A nanobody against a CRISPR-associated protein from an Ignavibacteriota bacterium

The starting design is a 119-residue nanobody that lies against a helix and a neighbouring strand near the N-terminus of its target, a CRISPR-associated protein or possibly one domain of it. The structures and binding effects described here are all computed, and none has been measured.

Target sequence: MLINISNNHSSSWQTNQLEMAINKYESIVDFDFPRIDPILSEDEINEISEDYYIKIIPYFSNADRFNAVHLMAEPTFTFCLVSKLLKKGIEVISSTTKGEIKNTKEEGEIEFVKFRKYSNF

Starting nanobody: QVQLVESGGGLVQAGGTLKLSCAASGSTSSIILMAWYRQAPGKQRELVASIKRDGKTDYADSVKGRFTISKDNAENTLYLRMNSLKPEDTAVYYCKAITYIERIVGQYWGQGTQVTVSS

The two are predicted to dock like this:
């Protein structure tokens, strides 16, 4: 199972991204995208990331399949949540893309390339 | 839930044409993508062609210009028109549907239909 926490719901993903995710993880669940107010403190970021962490854990009861979290969000929230997930032994991934953003952000030459793991070597 | 039933497979000589059909039933309004996959003996299952709900299509390089994917929304039926068939197109062809309901993406497979291309 893949949990998606990104600004794009999986229903809007490019065909290759969607197929690659489904072929590996079998299913995708879209979570609400975290809107991180610029005024929030480090403690408030930790509280929001803890709330997401608690909601994620129940989805990964089946150890016989590949489970991961796809996470592309505000950097300080992302670091906090990745740290919690990796400490629990949960794989966290991001998407890589190529091309350029045009005046219409949803148009142009932006192409999905692959998933990449968050790693603490 | 979605059920998929393939038909139209068979034996054909090289250079020939076949049209595969996949009838979808059940929660078909939830389908966001349909695809044809194939698996030759001893090989991994590979994507042949796909069509999104918005009509956008993709093809494997090995079939571009020879195969055409299409969908009849009124009949909930996916098609694959295969022209200029080659012996290397011999495989079991599978229909796949990807669904989206209540923020959950799921997948469903048909049982497959055999295509055999003789030289």
């Amino acid at each position: 199972m893949l949990i998606n926490i990104s600004n794009n719901h999986s229903s809007s993903w490019q065909t290759n991204q969607l197929e690659m995710a489904i072929n590996k993880y079998e299913s995708i669940v879209d979570f609400d995208f975290p809107r991180i107010d610029p005024i929030l403190s480090e403690d408030e970021i930790n509280e929001i990331s803890e709330d997401y962490y608690i909601k994620i854990i129940p989805y990964f009861s089946n150890a016989d399949r590949f489970n991961a979290v796809h996470l592309m969000a505000e950097p300080t929230f992302t670091f906090c949540l990745v740290s919690k997930l990796l400490k629990k032994g949960i794989e966290v991934i991001s998407s890589t893309t190529k091309g350029e953003i045009k005046n219409t952000k949803e148009e142009g030459e932006i192409e999905f390339v692959k998933f990449r793991k968050y790693s603490n070597f | 839930q979605v059920q998929l039933v393939e038909s139209g497979g068979g034996l054909v000589q090289a250079g020939g044409t076949l049209k595969l059909s996949c009838a979808a039933s059940g929660s078909t309004s939830s389908i966001i993508l349909m695809a044809w996959y194939r698996q030759a003996p001893g090989k991994q299952r590979e994507l042949v062609a796909s069509i999104k709900r918005d009509g956008k299509t993709d093809y494997a390089d090995s079939v571009k210009g020879r195969f055409t994917i299409s969908k009849d929304n009124a009949e909930n039926t996916l098609y694959l028109r295969m022209n200029s068939l080659k012996p290397e197109d011999t495989a079991v062809y599978y229909c796949k549907a990807i669904t989206y309901i209540e923020r959950i993406v799921g997948q469903y497979w048909g049982q497959g239909t055999q295509v055999t291309v003789s030289s």

Numbering runs sequentially along each chain, without an antibody numbering scheme. CDR3 follows the target strand, with binder Val105 and Arg103 making backbone hydrogen bonds to target Ile28 and Asp30, respectively. Along the helix, binder Leu33 rests on target Thr15, Ile98 on Leu18 and Gln107 on Ile22, while binder Tyr37 and Lys96 engage target Glu19. Each trial is compared with the parent sequence, meaning the best design so far.

Trial 1. Tyrosine in place of Ile104 leaves predicted binding essentially unchanged. This CDR3 isoleucine only grazes target Ile28 and Val29, whereas the ring lies against Ser27 and Val29. The added contact brings no evident benefit, and the replacement is not kept.

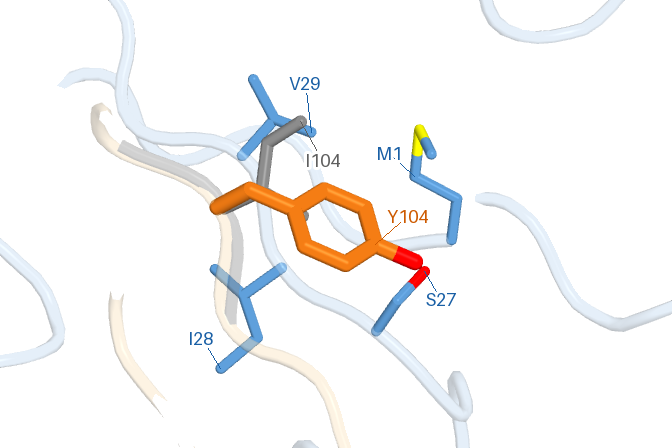
Tyrosine in place of Ile104 near target Ser27, Ile28 and Val29, with the old side chain gray, the new one orange and target residues blue. In every panel, a dashed line is a polar contact in that particular model; the text follows the consensus of the predictions, so the two can differ.

Trial 2. With histidine in place of Ser50, in CDR2, predicted binding is weaker. Histidine presses against target Thr15, which serine hardly reaches. However, binder Lys52 loses its hydrogen bond to the target Trp13 backbone, and binder Tyr37 and Arg103 lose packing on Glu19 and Asp30. The ring may be bulky enough to shift its neighbours.

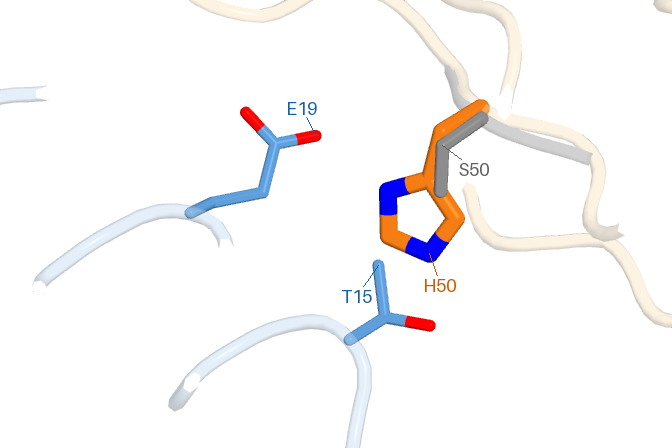
Histidine in place of Ser50, with target Thr15 and Glu19.

Trial 3. Tryptophan in place of Val105 is predicted to impair binding severely. Valine nestles among target Leu18, Ile22 and Ile28 while its backbone pairs with the strand. The variant cannot be placed reliably on the target, so its contacts are unknown, but an indole is probably too large for this space.

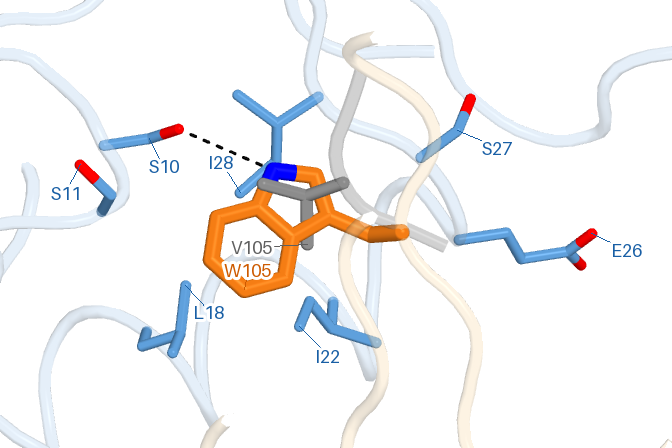
Tryptophan in place of Val105, with target residues including Leu18, Ile22 and Ile28.

Trial 4. Valine in place of Ile98, in CDR3, is predicted to improve binding. The hydrophobic contact moves from target Leu18 to Ile22, and binder Tyr37 stops packing against Glu19. A shorter side chain may sit more comfortably against the helix, though the contacts do not clearly explain the gain. Val98 joins the parent sequence.

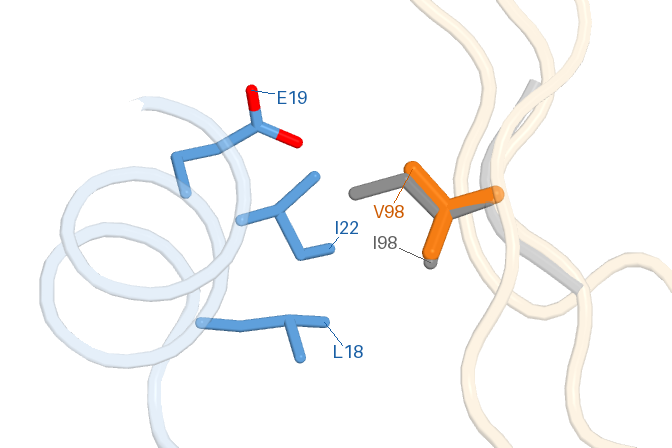
Valine in place of Ile98, with target Leu18, Glu19 and Ile22.

Trial 5. Tyrosine in place of Arg103 weakens predicted binding. The backbone bond and packing with target Asp30 survive, but the salt bridge to Asp32 gives way to ring contact with His9. Binder Ile104 also settles against target Val29. The lost charge and the rigid ring are both possible causes, and this trial cannot separate them.

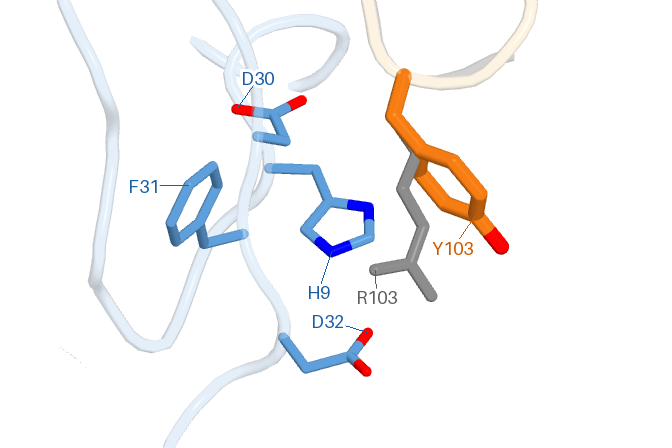
Tyrosine in place of Arg103, with target His9, Asp30 and Asp32.

Trial 6. Predicted binding is much weaker with arginine in place of Gln107. Glutamine rests on target Ile22 and hydrogen-bonds to the Glu26 backbone. Arginine keeps the Ile22 contact, lies against Glu26 and trades the backbone bond for a salt bridge. Charge pairs near water often yield little, but the contacts hardly account for so large a drop.

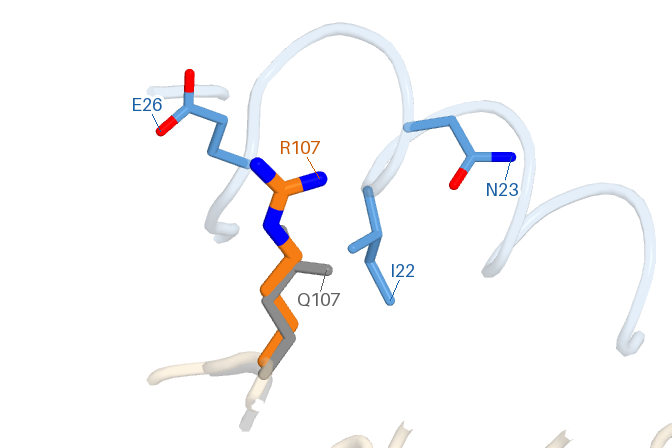
Arginine in place of Gln107, with target Ile22, Asn23 and Glu26.

Trial 7. Tyrosine in place of Leu33, tyrosine in place of Lys96 and methionine in place of Ile104 are together predicted to impair binding greatly. Tyr33, in CDR1, keeps contact with target Thr15 and adds a hydrogen bond to Glu19, while Met104 rests on Val29. Tyr96 merely brushes target Ile22, giving up lysine's salt bridge to Glu19 and hydrogen bond to Asn23. Binder Tyr37 also loses its bond to Glu19. Disruption around that glutamate is a plausible cause, though no single replacement can be blamed from this trial.

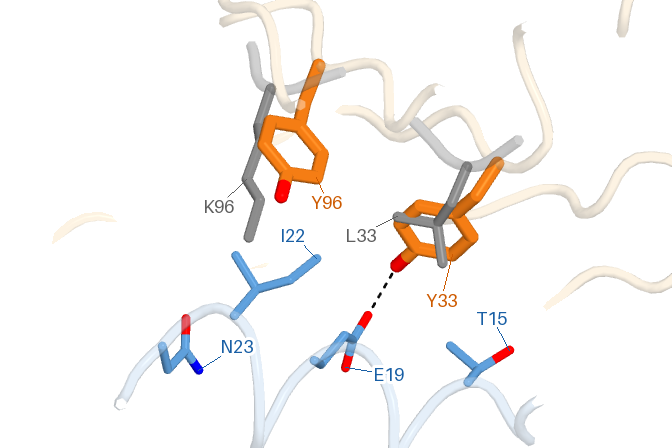
Tyrosines in place of Leu33 and Lys96, with target Thr15, Glu19, Ile22 and Asn23.

Trial 8. Tryptophan in place of Arg103, tryptophan in place of Ile104 and aspartate in place of Val105 make predicted binding far weaker. No trustworthy pose emerges for this rewrite of the segment that pairs with the target strand. Burying a carboxylate among target Leu18, Ile22 and Ile28 could be costly, as could the added bulk, but these effects cannot be told apart.

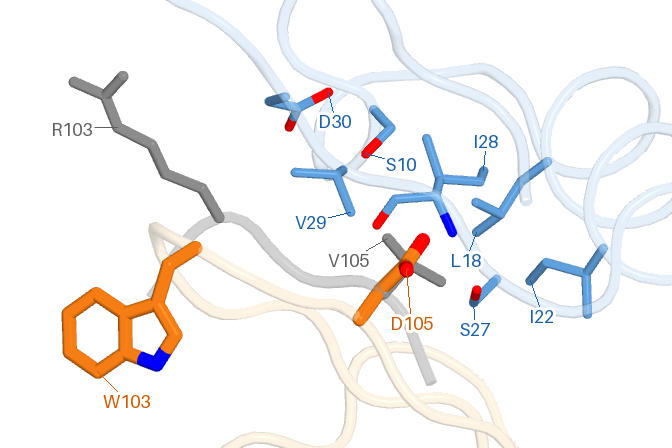
Tryptophan in place of Arg103 and aspartate in place of Val105, laid onto the earlier design's pose near target Leu18, Ile22, Ile28 and Asp30.

Trial 9. With arginine in place of Lys52, in CDR2, predicted binding is stronger. Lysine hydrogen-bonds to the target Trp13 backbone and leans on Thr15. Arginine keeps the Trp13 bond and also hydrogen-bonds to Thr15 and the Ser11 backbone. Its broad guanidinium group can donate in several directions, which seems to suit this cluster of acceptors. Arg52 is carried forward.

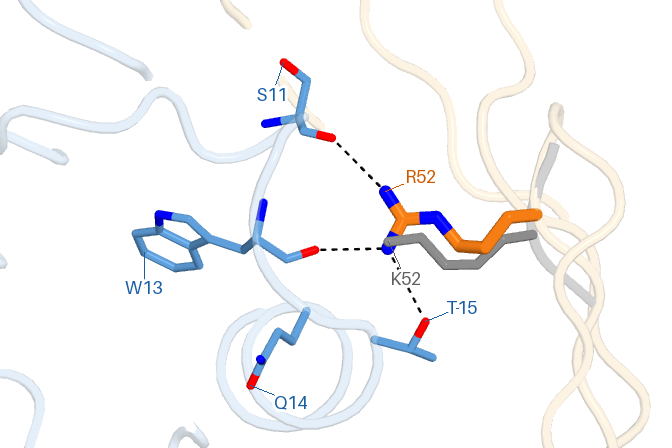
Arginine in place of Lys52, with target Ser11, Trp13 and Thr15.

Trial 10. Valine in place of Tyr100, in CDR3, is predicted to impair binding. Tyrosine covers target Ser11 and hydrogen-bonds to Asp30, whereas valine has no hydroxyl and scarcely reaches Ser11. Binder Val98 and Val105 also lose contact with target Ile22 and Leu18, respectively, although binder Gln107 gains a bond to the Ile22 backbone. The tyrosine may help seat the whole loop.

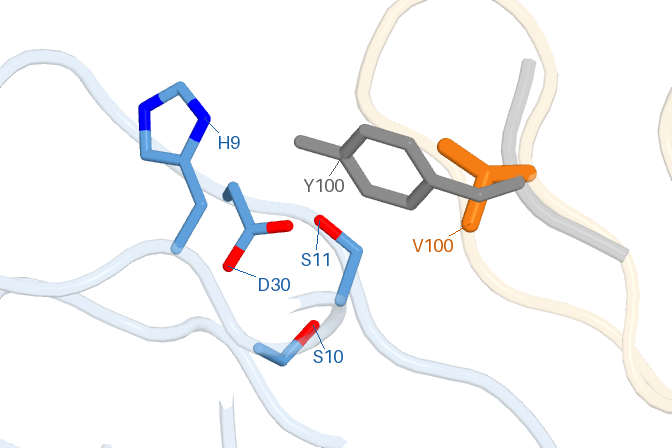
Valine in place of Tyr100, with target His9, Ser11 and Asp30.

Trial 11. Serine in place of Arg103 makes no appreciable difference to predicted binding. Serine keeps the backbone bond to target Asp30 and sits against that residue, but the salt bridge to Asp32 is gone. That bridge therefore looks dispensable, and the ring becomes the likelier problem in trial 5. The parent sequence retains arginine.

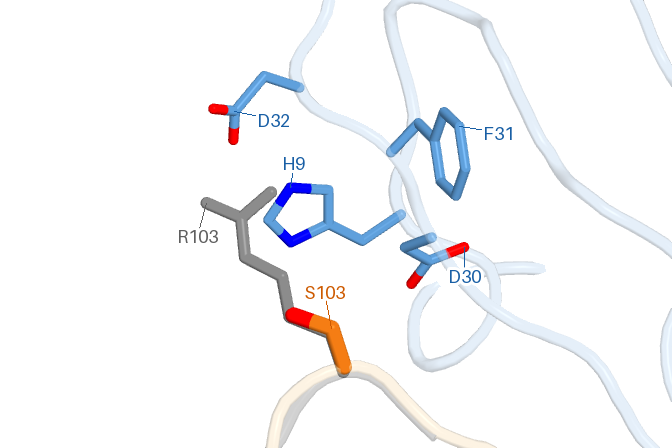
Serine in place of Arg103, with target His9, Asp30 and Asp32.

Trial 12. Leucine in place of Ser50 gives weaker predicted binding. It makes firmer contact with target Thr15, but binder Leu33 loses its own contact there and binder Arg52 lets go of the Ser11 backbone. As with histidine, a large side chain here appears to gain contact at its neighbours' expense.

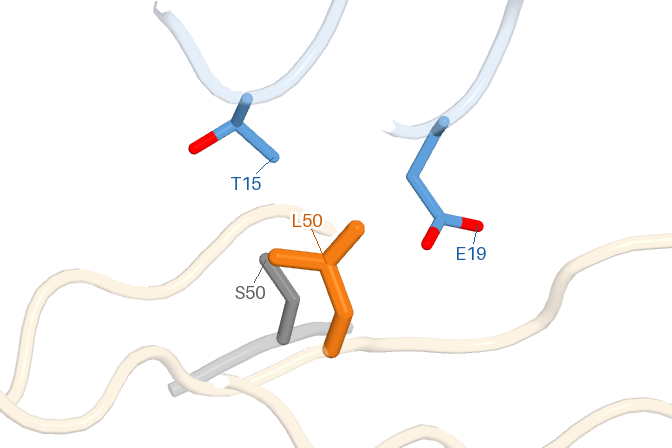
Leucine in place of Ser50, with target Thr15 and Glu19.

Trial 13. Isoleucine in place of Leu33, tryptophan in place of Arg103 and valine in place of Ile104 are predicted to impair binding sharply. Ile33 only skims target Thr15, Leu18 and Glu19, where leucine rests firmly on Thr15. Trp103 keeps the Asp30 backbone bond and lies against His9 and Asp30, without the Asp32 salt bridge. Val104 gains contact with Val29. Looser helix packing and another ring at position 103 may each contribute, in unknown shares.

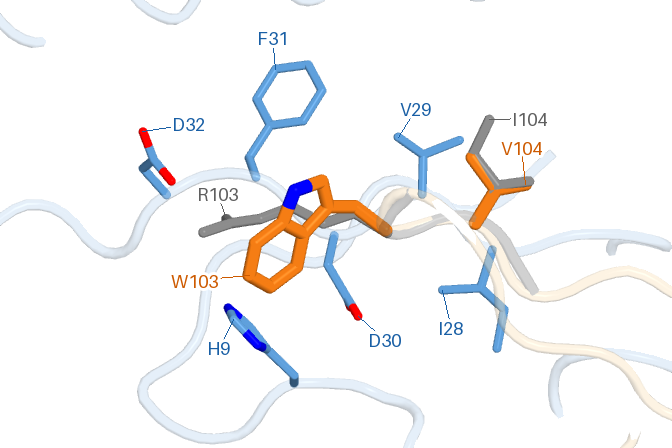
Tryptophan in place of Arg103 and valine in place of Ile104, with target His9, Val29, Asp30 and Asp32.

Trial 14. Predicted binding is far weaker with tyrosine in place of Lys96 on its own. The ring lies against target Thr15 and Glu19 but cannot form lysine's salt bridge. Binder Tyr37 loses its hydrogen bond to Glu19, and binder Arg52 its bond to Thr15. The lysine seems to anchor a polar network that packing cannot replace, and this replacement could explain much of trial 7.

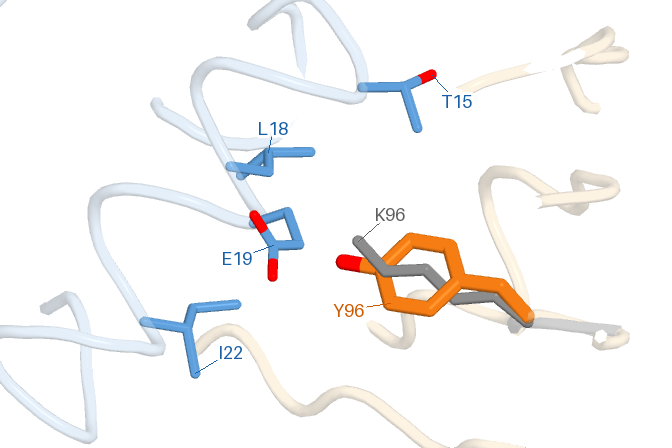
Tyrosine in place of Lys96, with the old binder laid onto the new pose beside target Thr15, Leu18, Glu19 and Ile22.

Trial 15. Valine in place of Arg52 is predicted to impair binding. The hydrogen bonds to target Ser11, Trp13 and Thr15 disappear, leaving a glancing contact with Thr15. Binder Gln107 gains a bond to the target Ile22 backbone, apparently too little to compensate. Together with trial 9, this suggests that position 52 needs both reach and hydrogen-bond donors.

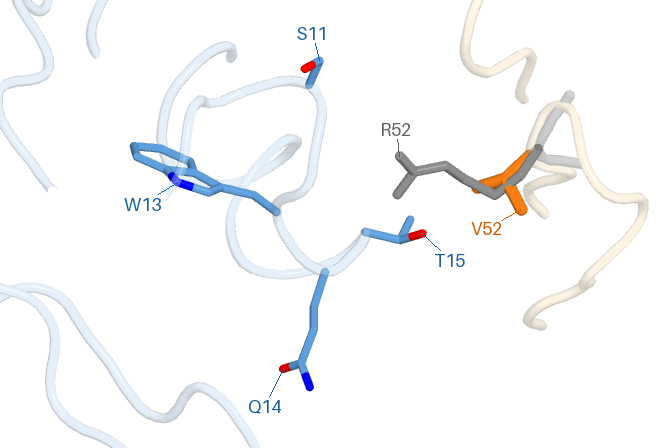
Valine in place of Arg52, with target Ser11, Trp13 and Thr15.

Trial 16. Threonines in place of Ser50, Val105 and Gly106 are together predicted to improve binding. Thr50 rests on target Thr15, perhaps small enough to avoid crowding. Thr105 keeps valine's branched shape, backbone pairing and contact with Ile28, but exchanges packing on Leu18 and Ile22 for a hydrogen bond to Ser10. Thr106 lightly touches Ile22, Glu26 and Ser27, where glycine has no lasting contact. Binder Val98 loses contact with target Ile22, and binder Gln107 its Glu26 backbone bond. The gain belongs to the set, and all three enter the parent sequence.

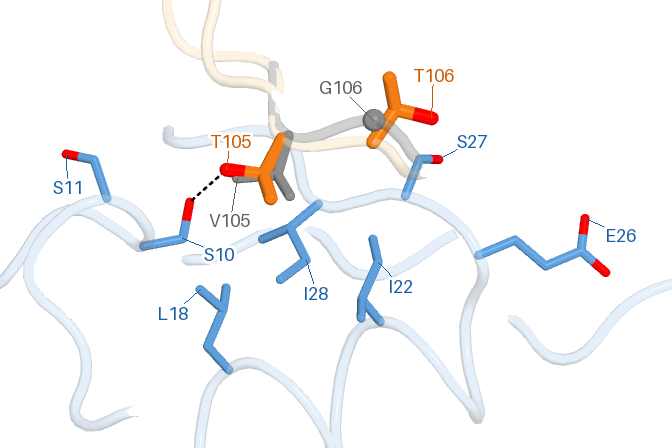
Threonines in place of Val105 and Gly106, with target residues including Ser10, Ile22, Glu26 and Ile28.

Trial 17. With methionine in place of Ile32, threonine in place of Lys96 and serine in place of Thr105, predicted binding is weaker. Met32, in CDR1, adds target Leu18 to its Ser11 contact, and Ser105 preserves threonine's interactions. Thr96 loses lysine's links to Glu19 and Asn23. Binder Leu47, Val98 and Ile104 gain packing, but binder Arg52 and Tyr100 lose hydrogen bonds to target Ser11 and His9, and Arg103 loses packing on Asp30. Removing the lysine is a likely cause, given trial 14, though it is not isolated here.

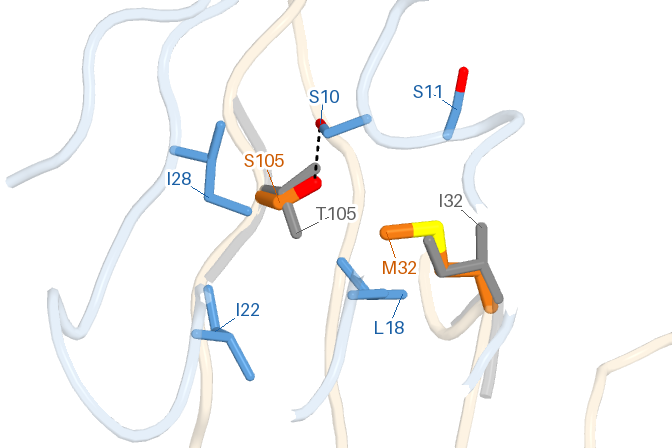
Serine in place of Thr105 and methionine in place of Ile32, with target Ser10, Ser11, Leu18 and Ile28.

The best design overall comes from trial 16 and carries Thr50, Arg52, Val98, Thr105 and Thr106. Its predicted binding is much stronger than that of the starting design, and its interface is modelled with confidence.

Final nanobody: QVQLVESGGGLVQAGGTLKLSCAASGSTSSIILMAWYRQAPGKQRELVATIRRDGKTDYADSVKGRFTISKDNAENTLYLRMNSLKPEDTAVYYCKAVTYIERITTQYWGQGTQVTVSS

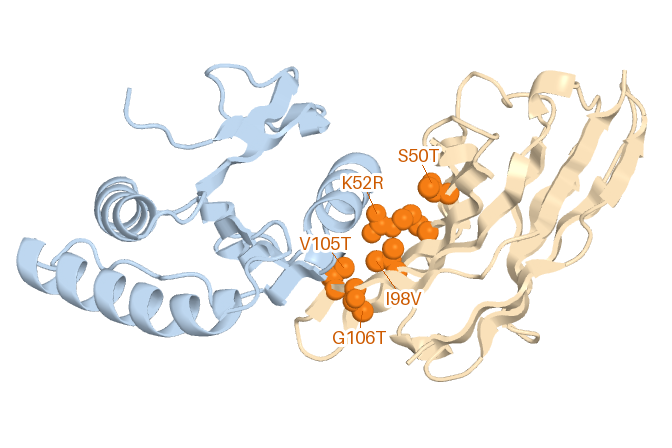
The final complex, with the target pale blue, the binder pale orange and side chains that differ from the start shown as orange spheres.

Along the target helix, the predictions favor a polar network: binder Lys96 and Tyr37 facing target Glu19 and Asn23, and binder Arg52 reaching target Ser11, Trp13 and Thr15. They favor modest side chains nearby, with Leu33 and a small residue at position 50 against target Thr15, and valine at 98. Binder Tyr100 supplies a ring for target Ser11 and a hydroxyl for His9 and Asp30, while Gln107 sits against target Ile22.

Along the strand, they favor backbone pairing from binder positions 103 and 105 to target Asp30 and Ile28. Arginine or serine serves at 103, and a compact valine or threonine at 105, with the threonines at 50, 105 and 106 supported only as a group. Extra packing from position 104 shows no benefit. The changes to avoid, on these predictions, are removing Lys96, shortening Arg52 or Tyr100 to valine, adding bulk at 50 or 105, and placing an aromatic ring at 103 or arginine at 107.